# Substitutions in a minibinder against Pla l 1

The binder covered a mixed surface on Pla l 1, the major pollen allergen of Plantago lanceolata. Strands bearing acidic side chains, a tyrosine and a histidine formed part of this site, and loops supplied hydrophobic residues and several lysines.

Target sequence: TQTSHPAKFHVEGEVYCNVCHSRNLINELSERMAGAQVQLDCKDDSKKVIYSIGGETDQDGVYRLPVVGYHEDCEIKLVKSSRPDCSEIPKLAKGTIQTSKVDLSKNTTITEKTRHVKPLSFRAKTDAPGC

Starting sequence of the 85-residue binder: NKLPDVLVDIEEEEDKDEKFYVVTIFRRKGKRYRFDNYIVIFPDKEKGTFNYIFKGKHLTLEDLKKKDDLKGVDLDKVVEIIKKQ

A model of the two together, with the target as the first chain:
Amino acid sequence: TQTSHPAKFHVEGEVYCNVCHSRNLINELSERMAGAQVQLDCKDDSKKVIYSIGGETDQDGVYRLPVVGYHEDCEIKLVKSSRPDCSEIPKLAKGTIQTSKVDLSKNTTITEKTRHVKPLSFRAKTDAPGC
Amino acid sequence: NKLPDVLVDIEEEEDKDEKFYVVTIFRRKGKRYRFDNYIVIFPDKEKGTFNYIFKGKHLTLEDLKKKDDLKGVDLDKVVEIIKKQ
């Protein structure tokens, strides 16, 4: 019964609006974003996505994804902003989409069921006052 | 069952072929961890040192060690890990 139960994790992260049109840096002006849509993708050795789960941030800008089983090569990405004025996904070098990596592997040394990941942000098109 | 007060994550990033590091700090409140702060660390190849940005300000490592906001973060260990990259 319990020995046949697959591993269960939660992945927690936060989504912000970066009101400054600078590099993808969150600062004290950044605003937590409720209703932001995110997606966790995990890949096999061929870099093909074989597991996905979506979620949405709560009123505090926090998402909590229930994940079943062990997975490899997992990243969370932004899918859709809840704010039309702050919907740009910041570019990384060479056009890489910003993601947060997470270890959900069987060989992890982490014993906690909850994984905390780097916050992600959408970016406003122009600088707000105070930037 | 003693939970640490702080969790630290270090992720390497690249912008225009220049590496930098995002050091993310999560602080415990009860049984939950929430994003607290982050530090951006850039190599200074000419000086063989690092530049640090915290809350939009360029600071030295010694200044960072004095910040109450970073209490519980082992900054020397963070820098040591980054140097091994």
């Amino acid at each position: 019964t319990q020995t046949s139960h697959p591993a269960k994790f939660h992945v927690e992260g936060e989504v912000y609006c970066n009101v400054c049109h600078s590099r993808n840096l969150i600062n004290e002006l950044s605003e937590r974003m409720a209703g932001a849509q995110v997606q966790l993708d995990c890949k096999d050795d061929s870099k093909k996505v074989i597991y996905s789960i979506g979620g949405e941030t709560d009123q505090d800008g926090v998402y909590r994804l229930p994940v079943v089983g062990y997975h490899e090569d997992c990243e969370i990405k932004l899918v859709k902003s809840s704010r039309p004025d702050c919907s740009e996904i910041p570019k990384l070098a060479k056009g890489t989409i910003q993601t947060s990596k997470v270890d959900l592997s069987k060989n992890t040394t982490i014993t906690e069921k909850t994984r905390h990941v780097k916050p992600l942000s959408f970016r406003a098109k122009t600088d707000a006052p105070g930037c | 069952n003693k939970l640490p007060d702080v969790l630290v994550d270090i992720e390497e990033e690249e912008d225009k072929d220049e590496k930098f590091y995002v050091v993310t700090i999560f602080r415990r409140k009860g049984k939950r961890y929430r994003f607290d702060n982050y530090i951006v660390i850039f190599p200074d190849k000419e000086k063989g040192t690092f530049n640090y940005i915290f809350k939009g300000k360029h600071l030295t490592l010694e200044d960072l060690k004095k910040k109450d906001d970073l209490k519980g973060v082992d900054l020397d260990k963070v820098v040591e890990i980054i140097k091994k990259q």

The binder initially met the target through three strands, with Glu11 and Glu13 on the first, Thr24 and Phe26 on the second, and Tyr33, Arg34, Phe35 and Tyr38 on the third. Each round altered the best design so far, called the reference, and was compared with it. All structures and all effects on binding were computed rather than measured.

## Round 1: Tyr38Gln

Tyr38Gln made the modelled interaction far weaker and was not kept. In the binder's third strand, Tyr38 had rested against target Leu25 and Ile26 and hydrogen-bonded to the Ile26 backbone. With glutamine, the binder could not be placed reliably. Glutamine can form hydrogen bonds, but probably could not replace the ring on this hydrophobic loop.

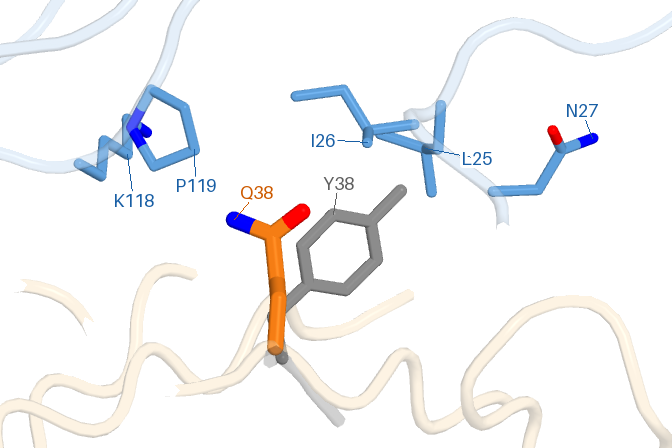
Binder Tyr38Gln near target Leu25, Ile26 and Asn27, with the old side chain in gray, the new one in orange and target residues in blue. Each close-up shows one of several predicted models, with close polar atoms joined by dashes; only those that persist from model to model count as bonds in the text.

## Round 2: Phe20Tyr

Phe20Tyr was favored by the calculation and became the reference. The second-strand phenylalanine had made no consistent contact, and tyrosine only grazed target Leu92. The added hydroxyl may have suited a partly exposed position, although so light a contact did not explain the gain.

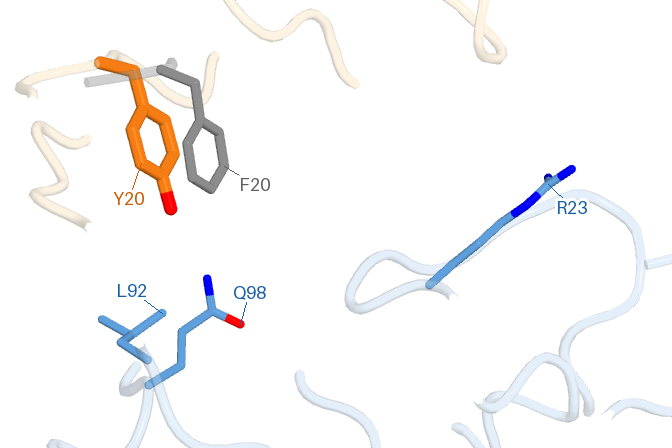
Binder Phe20Tyr with target Arg23, Leu92 and Gln98.

## Round 3: Glu11Gln/Val40Leu

The Glu11Gln/Val40Leu variant was expected to be a stronger binder, and both substitutions were carried forward. In the first strand, Gln11 gave up a salt bridge and packing with target Lys118, but still lay against target Lys101 and hydrogen-bonded to its backbone. In the third strand, the longer Leu40 packed against target Leu25, which valine had scarcely reached. This round could not apportion the gain between the two.

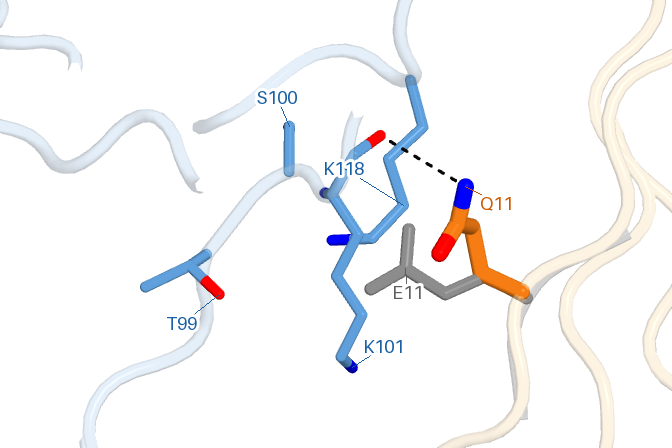
Binder Glu11Gln with target Thr99, Ser100, Lys101 and Lys118.

## Round 4: Phe26Gln

The calculation strongly disfavored Phe26Gln, and the reference stood. From the binder's second strand, Phe26 had covered target His116 and Val117, and without it no dependable bound arrangement emerged. A flexible polar side chain was presumably a poor replacement for a flat ring against this target strand.

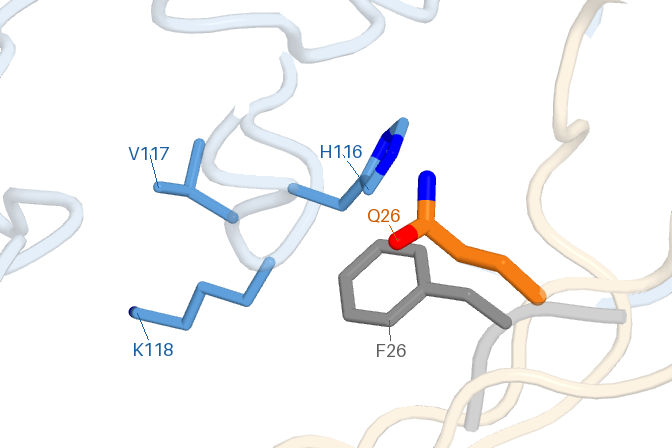
Binder Phe26Gln with target His116, Val117 and Lys118.

## Round 5: Tyr20His/Arg34Leu

With Tyr20His/Arg34Leu, the modelled interaction became much weaker, so neither substitution was retained. Binder Arg34 had formed a salt bridge with target Glu14, a hydrogen bond to the target Asp60 backbone and packing with target Val62, despite lying near the like charge of target Arg32. Leucine kept only marginal contacts there, while His20 lost the tyrosine's faint contact with target Gln98.

The binder's own Arg32 shifted from target Glu12 to Asp58 and Asp60, and binder Tyr38 lost its packing on target Leu25. Removing a positive charge from this acidic patch was a plausible cause, but neither substitution was tested alone.

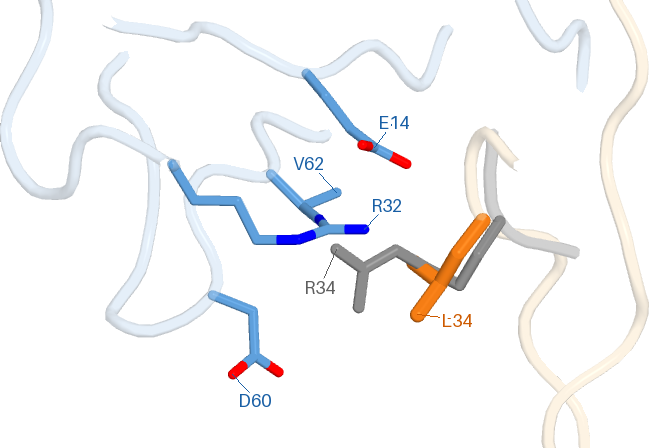
Binder Arg34Leu with target Glu14, Arg32, Asp60 and Val62.

## Round 6: Tyr33Thr

Tyr33Thr was slightly favored by the calculation and entered the reference. Both side chains packed against target His116, so this third-strand contact did not require a ring. Elsewhere, binder Gln11 gained a hydrogen bond to the target Thr99 backbone and binder Val22 settled against target Lys118, while binder Arg32 lost its salt bridge to target Glu12. Compact, strand-favoring threonine may have allowed a marginally better fit.

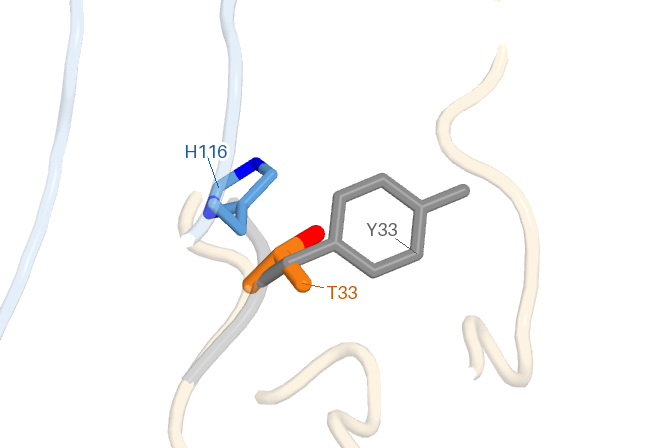
Binder Tyr33Thr with target His116.

## Round 7: Tyr38Gln

Repeated on the updated reference, Tyr38Gln weakened the modelled interaction and was again dropped. Glutamine only brushed target Leu25, Lys118 and Pro119, losing the tyrosine's packing and its hydrogen bond to the target Ile26 backbone. Binder Val22 also left target Lys118. Salt bridges appeared from binder Arg32 to target Glu12 and from binder Lys55 to target Glu28, but apparently did not compensate.

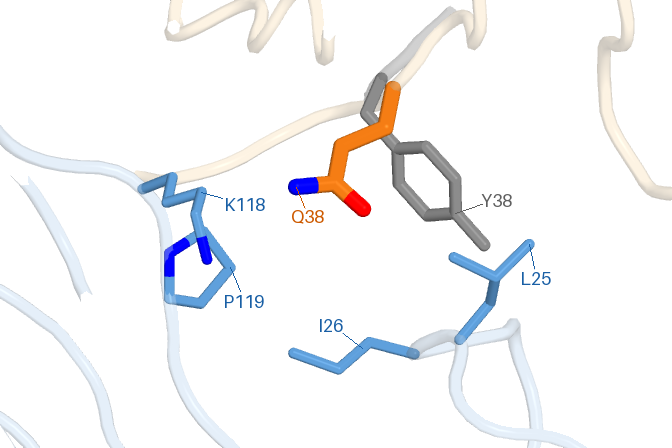
Binder Tyr38Gln with target Leu25, Ile26, Lys118 and Pro119.

## Round 8: Val22Asp/Phe35Met

Val22Asp/Phe35Met was expected to give a far weaker binder and was set aside. In the reference, binder Val22 lay against target Lys118, while binder Phe35 contacted target Tyr16 and Pro119 and made a backbone hydrogen bond to target Glu14. The variant yielded no trustworthy model of the complex. Aspartate suits strands poorly and methionine lacks an aromatic face, so either or both could have been responsible.

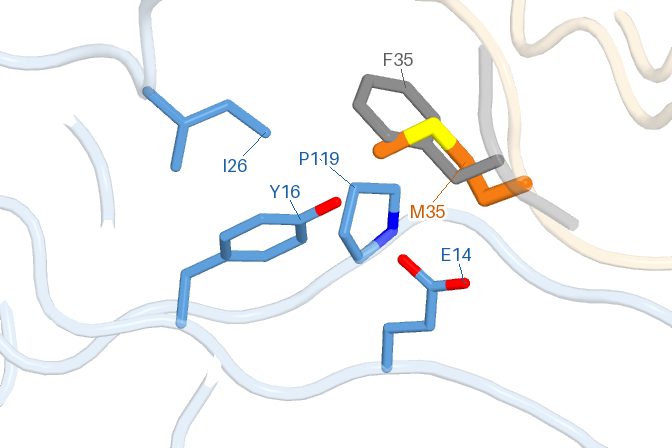
Binder Phe35Met with target Glu14, Tyr16, Ile26 and Pro119.

## Round 9: Thr33Asn

Thr33Asn left the modelled interaction slightly weaker, and threonine stayed. Asparagine still packed against target His116. Binder Val22 reached target Leu25 and binder Arg32 regained target Glu12, but binder Lys29 approached the positively charged target Arg32. That repulsion, or asparagine's lower preference for strands, may have accounted for the small loss.

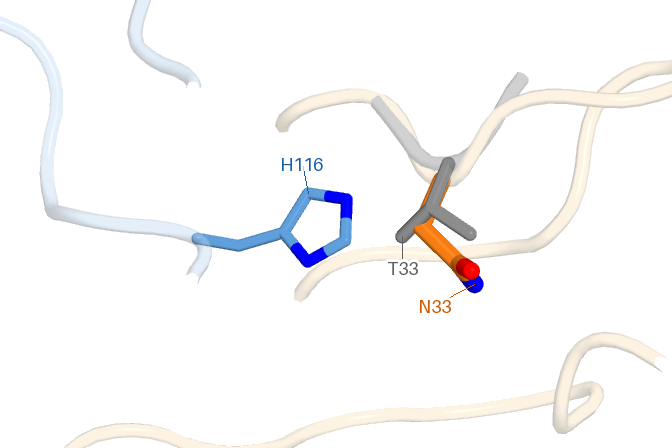
Binder Thr33Asn with target His116.

## Round 10: Lys55Ala

Lys55Ala was disfavored by the calculation and was not adopted. Neither residue at this binder loop position held a consistent contact with the target. Packing was nevertheless lost between binder Asp15 and target Leu92, and between binder Val22 and target Lys118, suggesting an indirect effect.

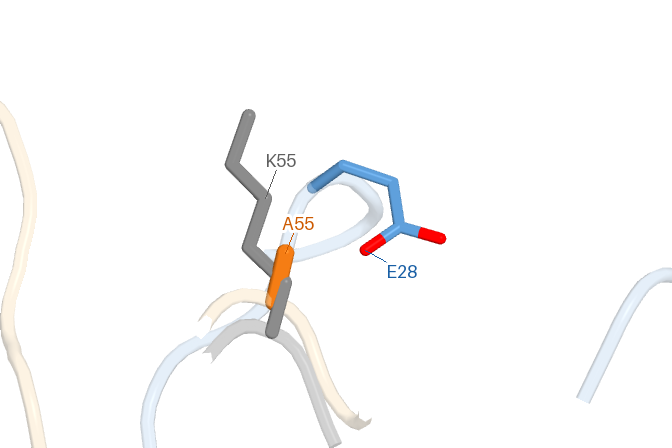
Binder Lys55Ala with target Glu28.

## Round 11: Lys55Gly

A weaker modelled interaction also followed Lys55Gly, leaving the reference unchanged. Glycine made no lasting contact either. Binder Gln11 lost its hydrogen bond to target Thr99, binder Val22 left target Lys118, and binder Lys29 neared target Arg32. Lysine may have supported the loop or offered loose attraction to target Glu28, but the contacts did not settle this.

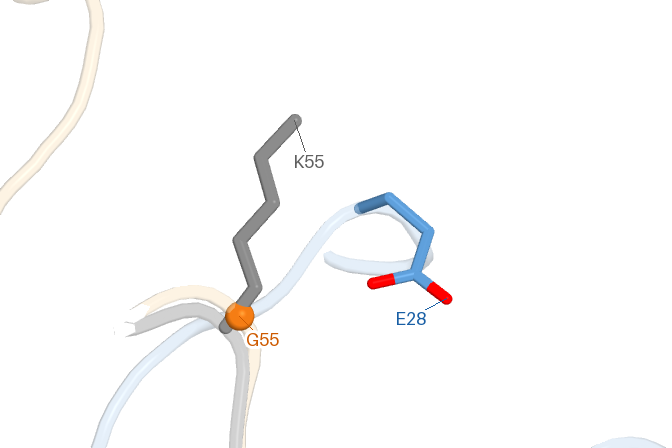
Binder Lys55Gly with target Glu28.

## Round 12: Gln11Glu

Gln11Glu, a return to the starting residue, was expected to give a weaker binder and was rejected. Glutamate formed salt bridges with target Lys101 and Lys118 and kept the Lys101 backbone hydrogen bond, but lost the one to target Thr99. Binder Arg34 also lost its hydrogen bond to target Asp60, while binder Lys55 paired with target Glu28.

This comparison isolated position 11. Glutamine's amide can donate a hydrogen bond to a backbone carbonyl, which a carboxylate cannot, and this may have mattered more than pairing with flexible lysines.

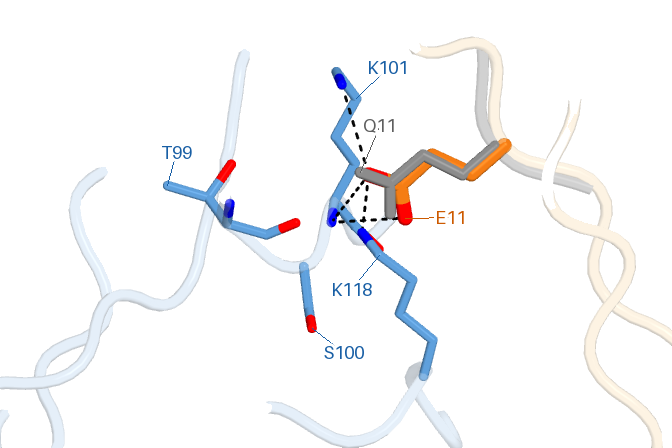
Binder Gln11Glu with target Thr99, Ser100, Lys101 and Lys118.

## Round 13: Gln11Asp

Gln11Asp was heavily disfavored by the calculation, so glutamine remained. Aspartate lost the hydrogen bonds to the target backbone and only skimmed target Lys101 and Lys118. Along the same strand, binder Glu12 lost its backbone hydrogen bond to target Lys101, and binder Asp15 let go of target Leu92 and Ala93. New contacts, including a salt bridge from binder Glu14 to target Lys94, did not offset this. Shorter than glutamate and likewise lacking an amide, aspartate probably failed to hold the strand in place.

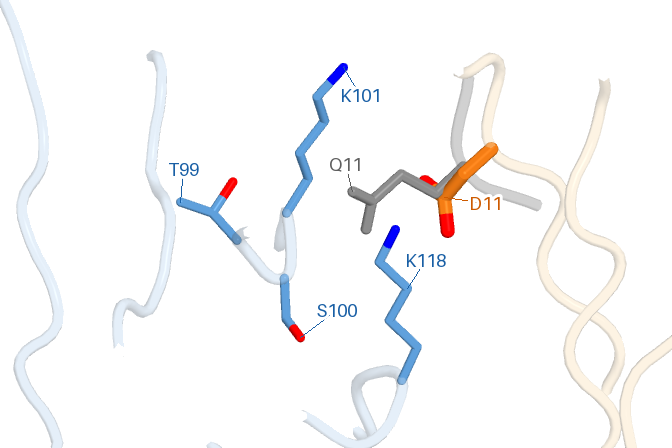
Binder Gln11Asp with target Thr99, Ser100, Lys101 and Lys118.

## Round 14: Asp9Asn

Asp9Asn made the modelled interaction stronger and was kept. In the binder's first strand, Asp9 had had no regular partner on the target, whereas asparagine hydrogen-bonded to the backbone of target His116. As at position 11, the amide probably supplied a donor that the acid lacked.

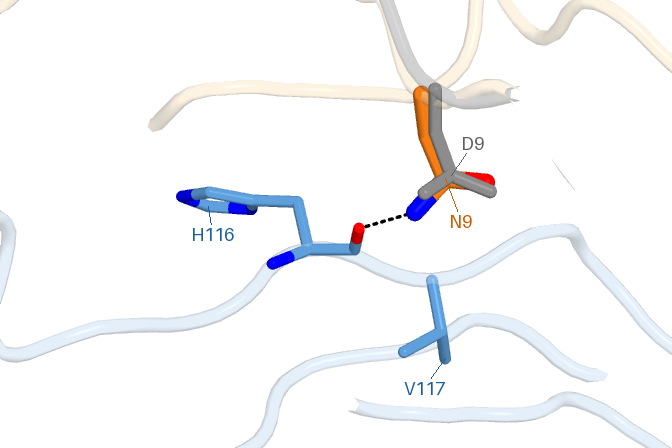
Binder Asp9Asn with target His116 and Val117.

## The resulting design and the target's preferences

The best design carried Asp9Asn/Glu11Gln/Phe20Tyr/Tyr33Thr/Val40Leu. It was expected to be a far stronger binder than the starting design, and its interface was predicted with confidence.

Final sequence: NKLPDVLVNIQEEEDKDEKYYVVTIFRRKGKRTRFDNYILIFPDKEKGTFNYIFKGKHLTLEDLKKKDDLKGVDLDKVVEIIKKQ

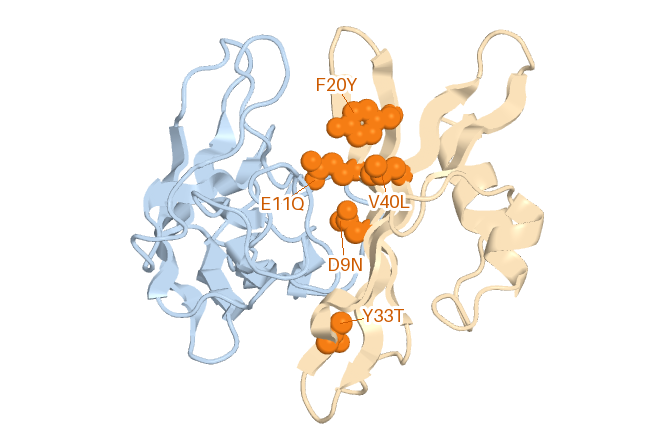
The whole final complex, with the target in pale blue, the binder in pale orange and side chains that differ from the start as orange spheres.

The predictions favored aromatic anchors on the binder: Phe26 against target His116 and Val117, Tyr38 against target Leu25 and Ile26, and probably Phe35 against target Tyr16 and Pro119. Along the first strand they favored neutral amides, Asn9 and Gln11, that could hydrogen-bond to the target backbone. Threonine was narrowly preferred at binder position 33, and Tyr20 and Lys55 were preferred without a clear structural reason. Support for binder Arg34 at the acidic patch, Leu40 against target Leu25 and Val22 against target Lys118 came only from paired substitutions.

The predictions argued against replacing the anchoring rings with flexible side chains, trimming binder Lys55 to alanine or glycine, and placing acids at binder positions 9 or 11, even where nearby target lysines offered salt bridges.